Target, a glutaredoxin from a flowering plant (Mesangiospermae): MGSIFSSQKSKEEREMALNKAKETASSAPVVVFSKTYCGYCKRVKDLFNQLSAAYKVIELDEESDGADIQAALAEWTGQKTVPNVFIAGKHIGGCDSVLAKHQAGQLTSLLTDAGAIANNSAQL

Starting design, an 83-residue minibinder: SPLTPEEQENLGFLIRFLEHYLKQHPSEDLKKATARVKRLGERGENPDLLRRLIAIYDDNMKDPDGKEREAAKEIVRLVKANQ

Predicted structure:
């Protein structure tokens, strides 16, 4: 009796969560899927603040459908963890991935190209 | 040895995790354990226990499989065992 149904979201519910995850991930130049009690999420936010980058935060622990969205992100991107970061609608990864791009000197140009920070025409 | 500034920050996130989980899944054991963790942190007591609890929290954050319940249960067990 309903063991498959009771242990899994309906196909329709999973598709809705997946569509919402994709739409949300493209809704701003930078989108951070986060949890309020996650120290790695704070690290990523602190770095974006240090770079004066605009970013949108979705605190999954505060959303009624947050678990469904996180499962959809895992299905879509292969990443189960927060922070789960998108720049210009492209999946960047978690805290380690963002920090690695920054250390490689790549993060500022990604953020500028996405429109998250102003072009620095005085940069010589 | 006392907690480092980084460990102190992680203790703060551990406490936030416990408070979040307690709100979602009320338990007298978890309530008591959370209060004791907060008091130990405030008094600078038993830093080795706090390091172990931080490690359980951190492992859940780095490689979650939806095992928040297991992490919370282990934290309660360790706090009880170290009264």
């Amino acid at each position: 009796m309903g063991s498959i149904f009771s242990s899994q979201k309906s196909k329709e519910e999973r598709e809705m969560a997946l569509n919402k995850a994709k739409e949300t991930a493209s809704s701003a130049p930078v989108v951070v899927f986060s949890k309020t009690y996650c120290g790695y999420c704070k690290r990523v936010k602190d770095l974006f603040n240090q770079l004066s980058a605009a970013y949108k935060v979705i605190e999954l622990d505060e959303e009624s459908d947050g678990a469904d969205i996180q499962a959809a992100l895992a299905e879509w991107t292969g990443q189960k963890t927060v922070p789960n970061v998108f720049i210009a609608g492209k999946h960047i990864g978690g805290c380690d991935s963002v920090l690695a791009k920054h250390q490689a000197g790549q993060l500022t140009s990604l953020l500028t190209d996405a429109g998250a920070i102003a072009n620095n025409s005085a940069q010589l | 040895s006392p907690l480092t500034p980084e460990e102190q920050e992680n203790l703060g996130f551990l406490i936030r995790f416990l408070e979040h989980y307690l709100k979602q899944h009320p338990s007298e054991d978890l309530k008591k354990a959370t209060a004791r963790v907060k008091r130990l942190g405030e008094r600078g007591e038993n830093p080795d226990l706090l390091r172990r609890l931080i490690a359980i929290y951190d492992d859940n954050m780095k490689d979650p499989d939806g095992k928040e319940r297991e992490a919370a249960k282990e934290i309660v067990r360790l706090v009880k065992a170290n009264q």

The site centres on the target loop from Lys35 to Cys38 and the helix that follows, which carries Gly39, Tyr40, Lys42 and Arg43. Target Asp61 and the loop from Lys80 to Val82 border it. The binder meets this surface with helices 1 and 3, the loop after helix 3, and helix 4. All structures here are computed, as is every verdict on whether binding improves, weakens or holds; nothing is measured. Substitutions are always in the binder, and the starting design is the first lead.

## Variant 1: His20→Glu and Pro64→His

Binder His20, in helix 1, rests against target Tyr37 and Asp61, while loop residue Pro64 lies on target Thr81. The variant ranks far below the starting design. It cannot be placed reliably on the target, so its contacts are unknown. An acid beside target Asp61 may be repelled, and losing proline may loosen the loop.

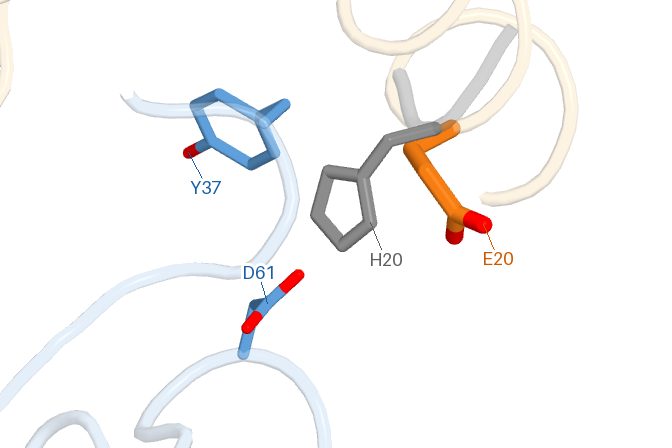
His20→Glu, with the old side chain in gray, the new one in orange, and target Tyr37 and Asp61 in blue. In every panel, a dashed line is a polar contact in that particular model; the discussion ignores those that don't recur across predictions.

## Variant 2: Phe13→Leu and Lys62→Ser

Phe13 in helix 1 covers target Tyr37, Cys38, Gly39 and Lys42, and Lys62 in helix 3 lies along target Tyr40. This pair ranks much lower than the current lead, and no dependable complex emerges. Both replacements are smaller, so they probably leave part of the site uncovered.

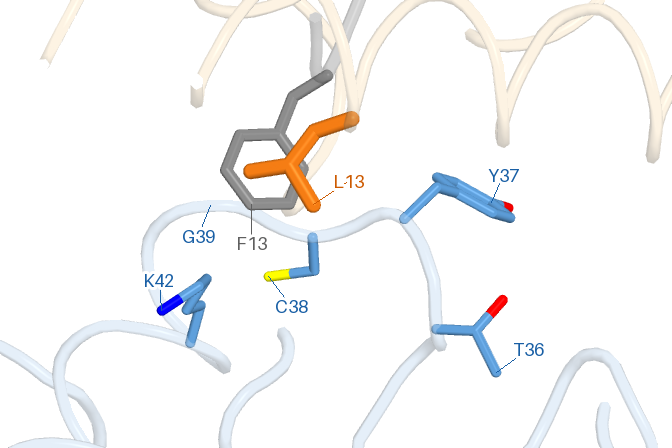
Phe13→Leu beside target Tyr37, Cys38, Gly39 and Lys42.

## Variant 3: His20→Asp and Asp65→Ser

His20 touches target Tyr37 and Asp61, and the binder loop's Asp65 forms a salt bridge with target Lys80. The result ranks far lower, with the binder's placement uncertain. Plausibly the pair both brings two acids together and removes a favorable charge pairing.

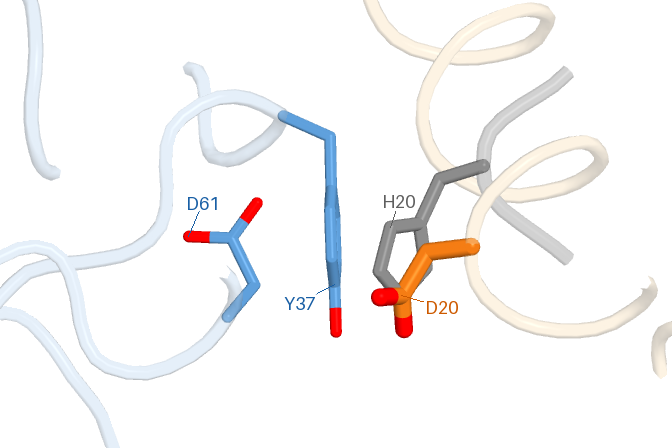
His20→Asp near target Tyr37 and Asp61.

## Variant 4: Glu6→Arg and Tyr21→Met

Both positions are in helix 1, where Glu6 makes a salt bridge with target Arg43 and Tyr21 has no consistent target contact. The variant ranks higher and becomes the current lead. Arg6 now puts a positive charge near target Arg43, and Met21 stays off the interface, so the contacts do not explain the gain. Methionine might suit the binder's own packing.

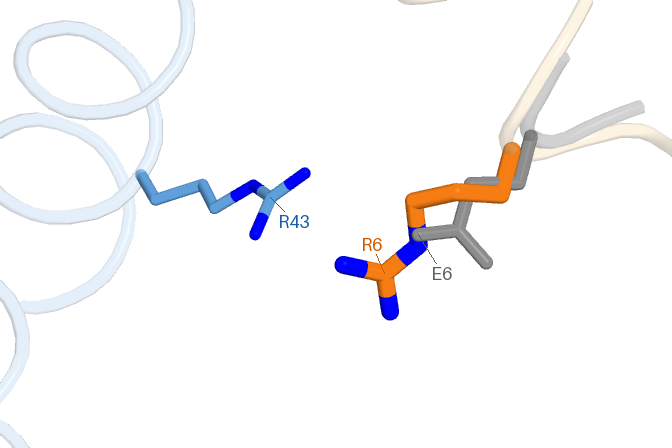
Glu6→Arg next to target Arg43.

## Variant 5: Asp58→Glu and Asp65→Glu

Asp58 in helix 3 sits against target Tyr40 and hydrogen-bonds to it, while Asp65 only grazes target Lys80 in this lead. With both acids lengthened, the design ranks lower. Glu65 gains packing and a salt bridge with target Lys80, but Glu58 loses hold of the target. The lost Tyr40 contact may outweigh the gain.

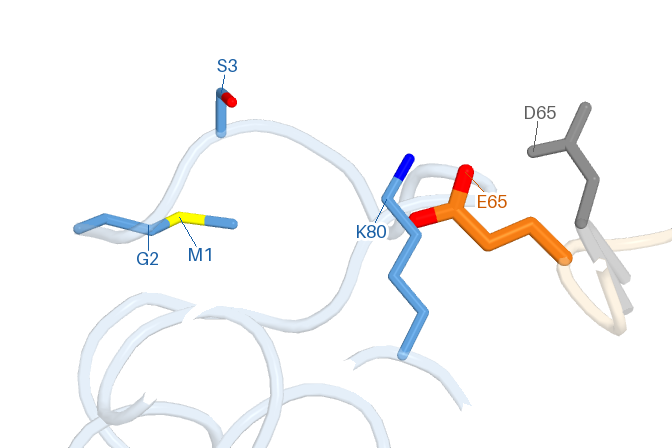
Asp65→Glu with target Lys80 and the target's first three residues.

## Variant 6: His20→Phe and Lys62→Met

His20 leans on target Tyr37, and Lys62 on target Tyr40. The more hydrophobic pair ranks far lower. Phe20 touches target Tyr37 and Asp61, and Met62 still meets target Tyr40, so no lost contact accounts for this. Polar groups may be preferred here, particularly beside the target's carboxylate.

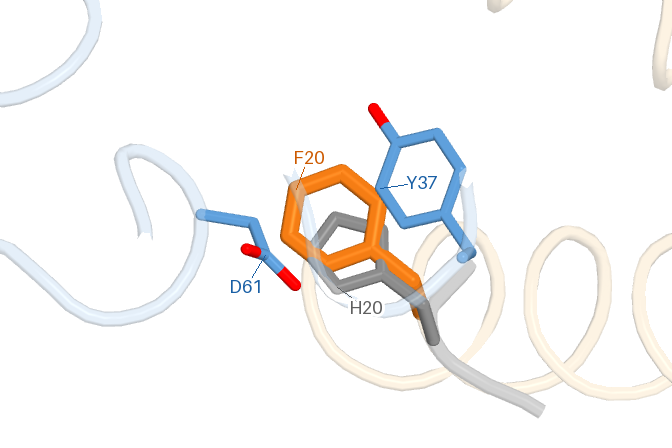
His20→Phe beside target Tyr37 and Asp61.

## Variant 7: Arg16→Ile and His20→Arg

Arg16 and His20, a turn apart in helix 1, both press on target Tyr37. This variant ranks below the current lead. Both new residues keep that contact, and Arg20 adds salt bridges to target Asp61 and Glu62, but binder Asp58 no longer packs against target Tyr40. Exposed salt bridges may be too little compensation for poorer packing.

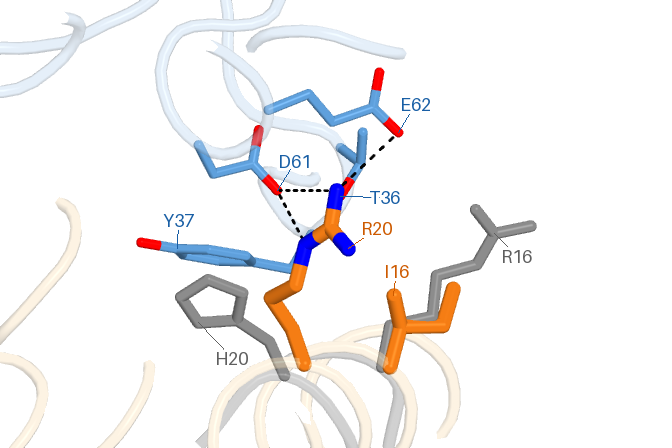
Arg16→Ile and His20→Arg with target Thr36, Tyr37, Asp61 and Glu62.

## Variant 8: Arg6→Glu and Lys67→Ser

Arg6 sits near the like charge of target Arg43, and Lys67 in the binder loop makes no lasting target contact. The pair ranks higher, and both substitutions are carried forward.

Neither new residue engages the target steadily, so the original Glu6 salt bridge does not return. Binder Glu68 does gain packing against target Tyr37, perhaps because Ser67 lets the loop settle differently. This lead differs from the start only by Met21 and Ser67, so together these two account for the progress so far.

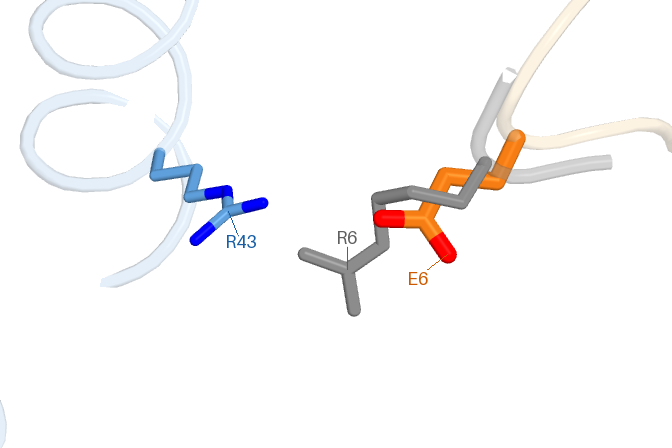
Arg6→Glu with target Arg43.

## Variant 9: Phe17→Ala and Asp63→Glu

Phe17 in helix 1 lies against target Tyr37, and loop residue Asp63 brushes target Thr81. The design ranks much lower. Ala17 still reaches Tyr37, Glu63 makes a backbone hydrogen bond with Thr81, and neighboring binder residues gain contacts with target Lys80 and Thr81. However, binder Tyr57 and Asp58 lose their hydrogen bonds to the target. Removing the ring may deprive the central interface of support.

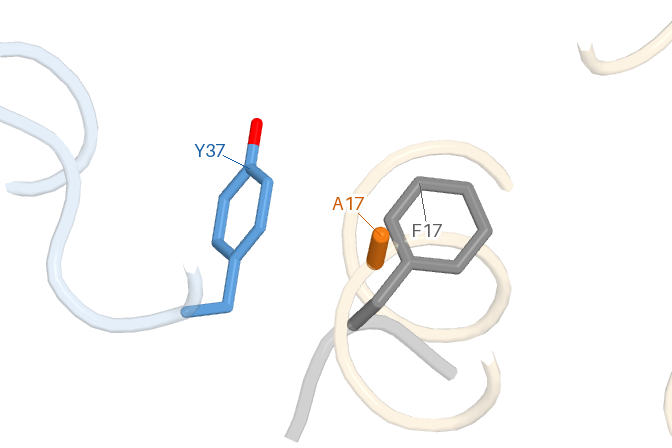
Phe17→Ala beside target Tyr37.

## Variant 10: Lys62→Phe and Pro64→Phe

Lys62 contacts target Tyr40, and Pro64 rests on target Lys80. With two added rings, the variant ranks far lower. Phe62 extends its contacts to target Gln70, Thr81 and Val82, and Phe64 to target Gln70, Ala71 and Ala74, while binder Met61 leaves target Tyr40. The extra bulk seems to favor the edge of the site at the expense of its centre.

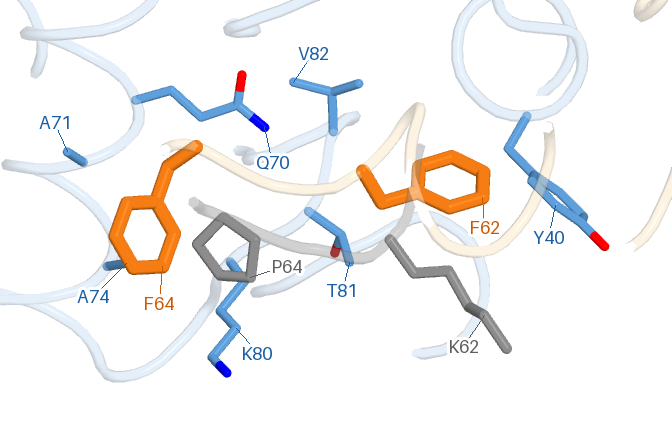
Lys62→Phe and Pro64→Phe among target Tyr40, Gln70, Lys80 and Thr81, with the old binder overlaid on the new pose.

## Variant 11: His20→Asp and Asp65→Ser

The substitutions of variant 3 recur in the current lead, where His20 touches target Tyr37 and Asp65 pairs with target Lys80. Again the result ranks far lower. Asp20 forms a salt bridge with target Lys35 and a hydrogen bond with target Tyr37, but Ser65 hardly reaches Lys80. Binder Glu9 loses its bridge to target Lys42, and binder Phe13 comes off target Cys38 and Lys42, suggesting that helix 1 is less well seated.

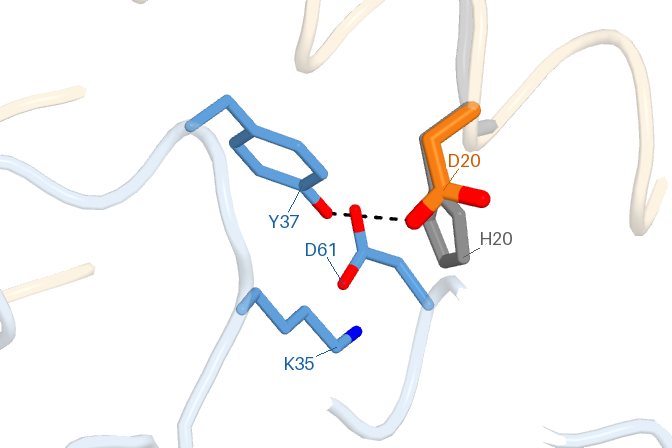
His20→Asp with target Lys35, Tyr37 and Asp61, the old binder superimposed on the new pose.

## Variant 12: Tyr57→Arg and Glu68→His

Tyr57 in helix 3 hydrogen-bonds to the target backbone at Tyr37 and Gly39. Glu68 in helix 4 pairs with target Lys35, and meets target Tyr37 through packing and a hydrogen bond. Replacing both leaves the design ranked far lower, without a trustworthy binding geometry. Removing an acid and adding a cation probably suits this lysine-flanked loop poorly.

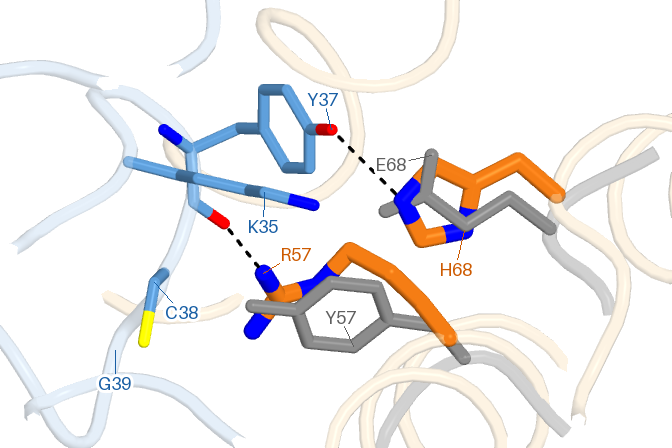
Tyr57→Arg and Glu68→His near target Lys35, Tyr37, Cys38 and Gly39.

## Variant 13: Glu6→Phe and Tyr57→His

Glu6 has no regular target partner, whereas Tyr57 bonds to the backbone of target Tyr37 and Gly39. This variant ranks higher and takes over as the current lead.

His57 keeps the backbone bond to target Tyr37 and also packs against that residue, while Phe6 just skims target Arg43. Binder Arg16 gains contact with target Thr36, and binder Asp58 trades its hydrogen bond to target Tyr40 for one involving backbone. The smaller polar ring may allow a closer fit, though neither substitution is tested alone.

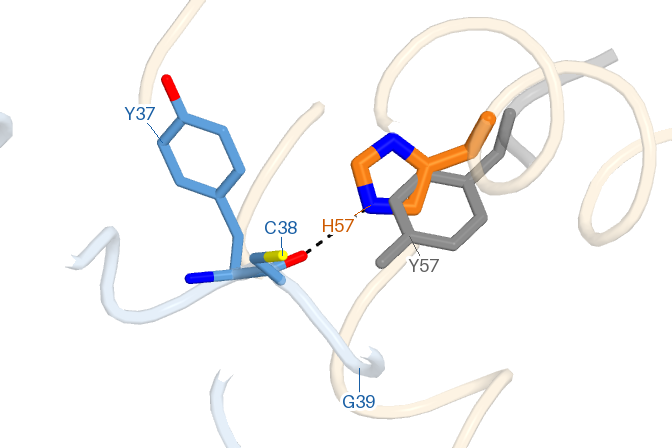
Tyr57→His beside target Tyr37, Cys38 and Gly39.

## Variant 14: Phe17→Ile and His20→Arg

Phe17 and His20 both touch target Tyr37, and His20 also meets target Asp61. The pair ranks far below the current lead. The binder shifts: Ile17 stays on Tyr37, but Arg20 finds no steady partner. Despite some new contacts, target Tyr40 loses its hydrogen bond with binder Asp58 and its packing with binder Met61. Branched isoleucine and long arginine may fit poorly where the rings sat.

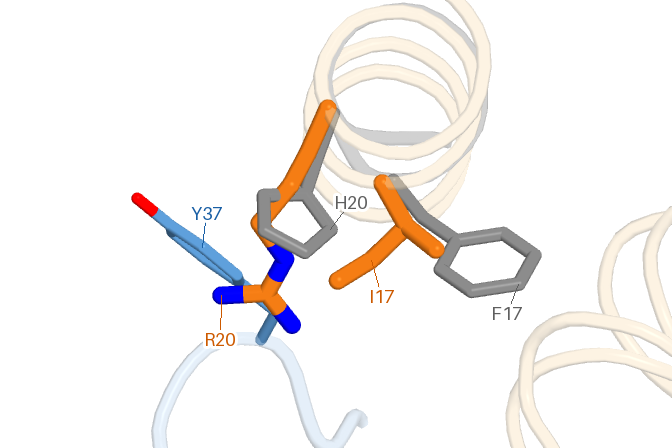
Phe17→Ile and His20→Arg around target Tyr37, with the old binder aligned to the new pose.

## Variant 15: Glu9→Asp and Arg16→Glu

In helix 1, Glu9 forms a salt bridge with target Lys42, and Arg16 lies across target Thr36 and Tyr37. These substitutions rank much lower. Asp9 loses the bridge, and Glu16 retains only Tyr37. Both side chains are shorter, so lost reach is a likely cause, although the charge reversal may contribute.

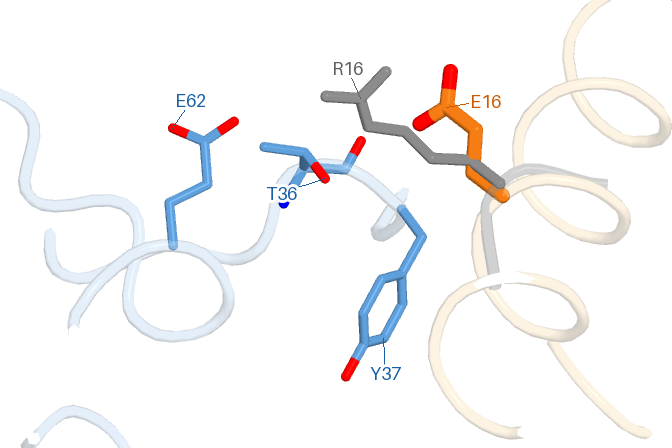
Arg16→Glu with target Thr36, Tyr37 and Glu62.

## Variant 16: Phe6→Arg and Asp58→Ile

Phe6 lightly touches target Arg43, and Asp58 has packing and a backbone hydrogen bond with target Tyr40. The variant ranks about level with the current lead, which is kept. Arg6 has no steady contact, Ile58 packs against Tyr40 without the bond, and binder Met61 loses that tyrosine. Packing at position 58 may matter more than charge.

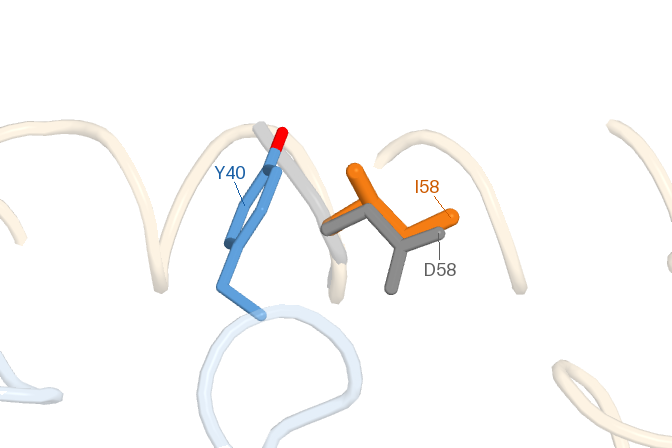
Asp58→Ile beside target Tyr40.

## Variant 17: Phe13→Met and Glu68→Arg

Phe13 spans target Tyr37, Cys38, Gly39 and Lys42, and Glu68 engages target Lys35 and Tyr37. The resulting design ranks lower. Met13 no longer reaches target Lys42, and Arg68 gives up Tyr37 while placing a positive charge beside target Lys35. Repulsion and reduced coverage could both contribute.

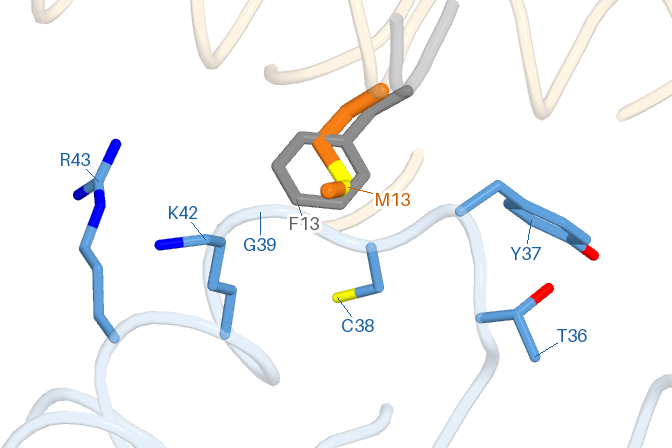
Phe13→Met among target Tyr37, Cys38, Gly39 and Lys42.

## Variant 18: Phe17→Met and Pro64→Asp

Phe17 rests on target Tyr37, and Pro64 makes only glancing contact with target Lys80 and Thr81. The ranking is essentially unchanged, and the current lead stays. Both new residues reproduce the old contacts. Methionine is probably large and flexible enough to stand in for the ring.

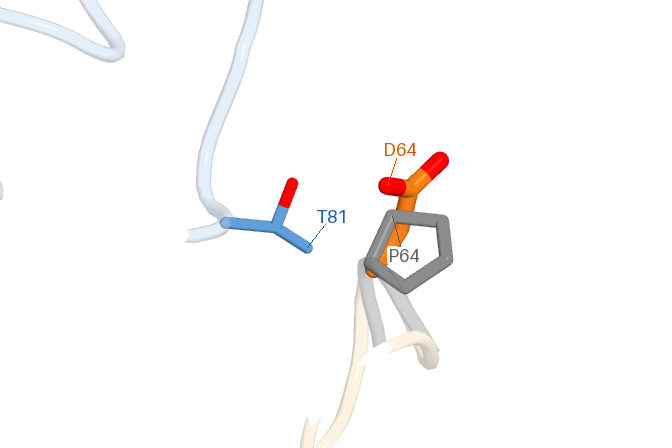
Pro64→Asp near target Thr81.

## The best design

Variant 13 is the best overall and ranks far higher than the start, from which it differs by Glu6→Phe, Tyr21→Met, Tyr57→His and Lys67→Ser.

Its sequence: SPLTPFEQENLGFLIRFLEHMLKQHPSEDLKKATARVKRLGERGENPDLLRRLIAIHDDNMKDPDGSEREAAKEIVRLVKANQ

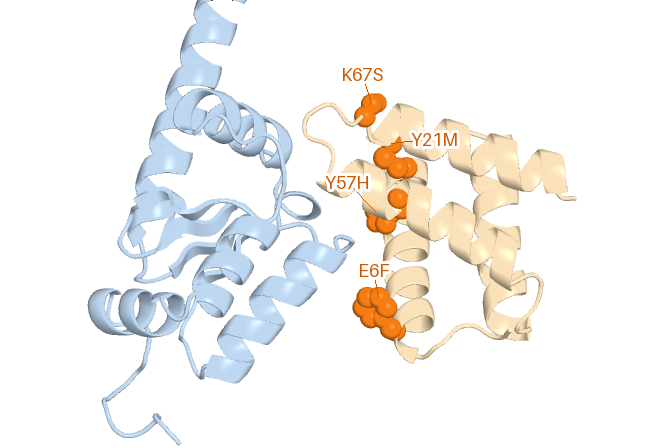
The final complex, with the target in pale blue, the binder in pale orange and side chains that differ from the start as orange spheres.

## What this target wants

The predictions favor a binder that surrounds target Tyr37, using Phe13, a long Arg16, phenylalanine or methionine at 17, and histidines at 20 and 57. They also favor covering target Tyr40 with binder positions 58, 61 and 62, where aspartate or isoleucine serves at 58 alongside Met61 and Lys62. Around this core, binder acids Glu9, Asp65 and Glu68 pair with target Lys42, Lys80 and Lys35, respectively. Position 6 accepts varied chemistry.

Because substitutions come in pairs, single-position preferences remain inferences. The predictions disfavor designs that replace His20, shrink 13 or 16, put alanine or isoleucine at 17, add rings at 62 and 64, or break the flanking salt bridges. New peripheral contacts are not expected to strengthen binding when they disturb the fit around the target's two tyrosines.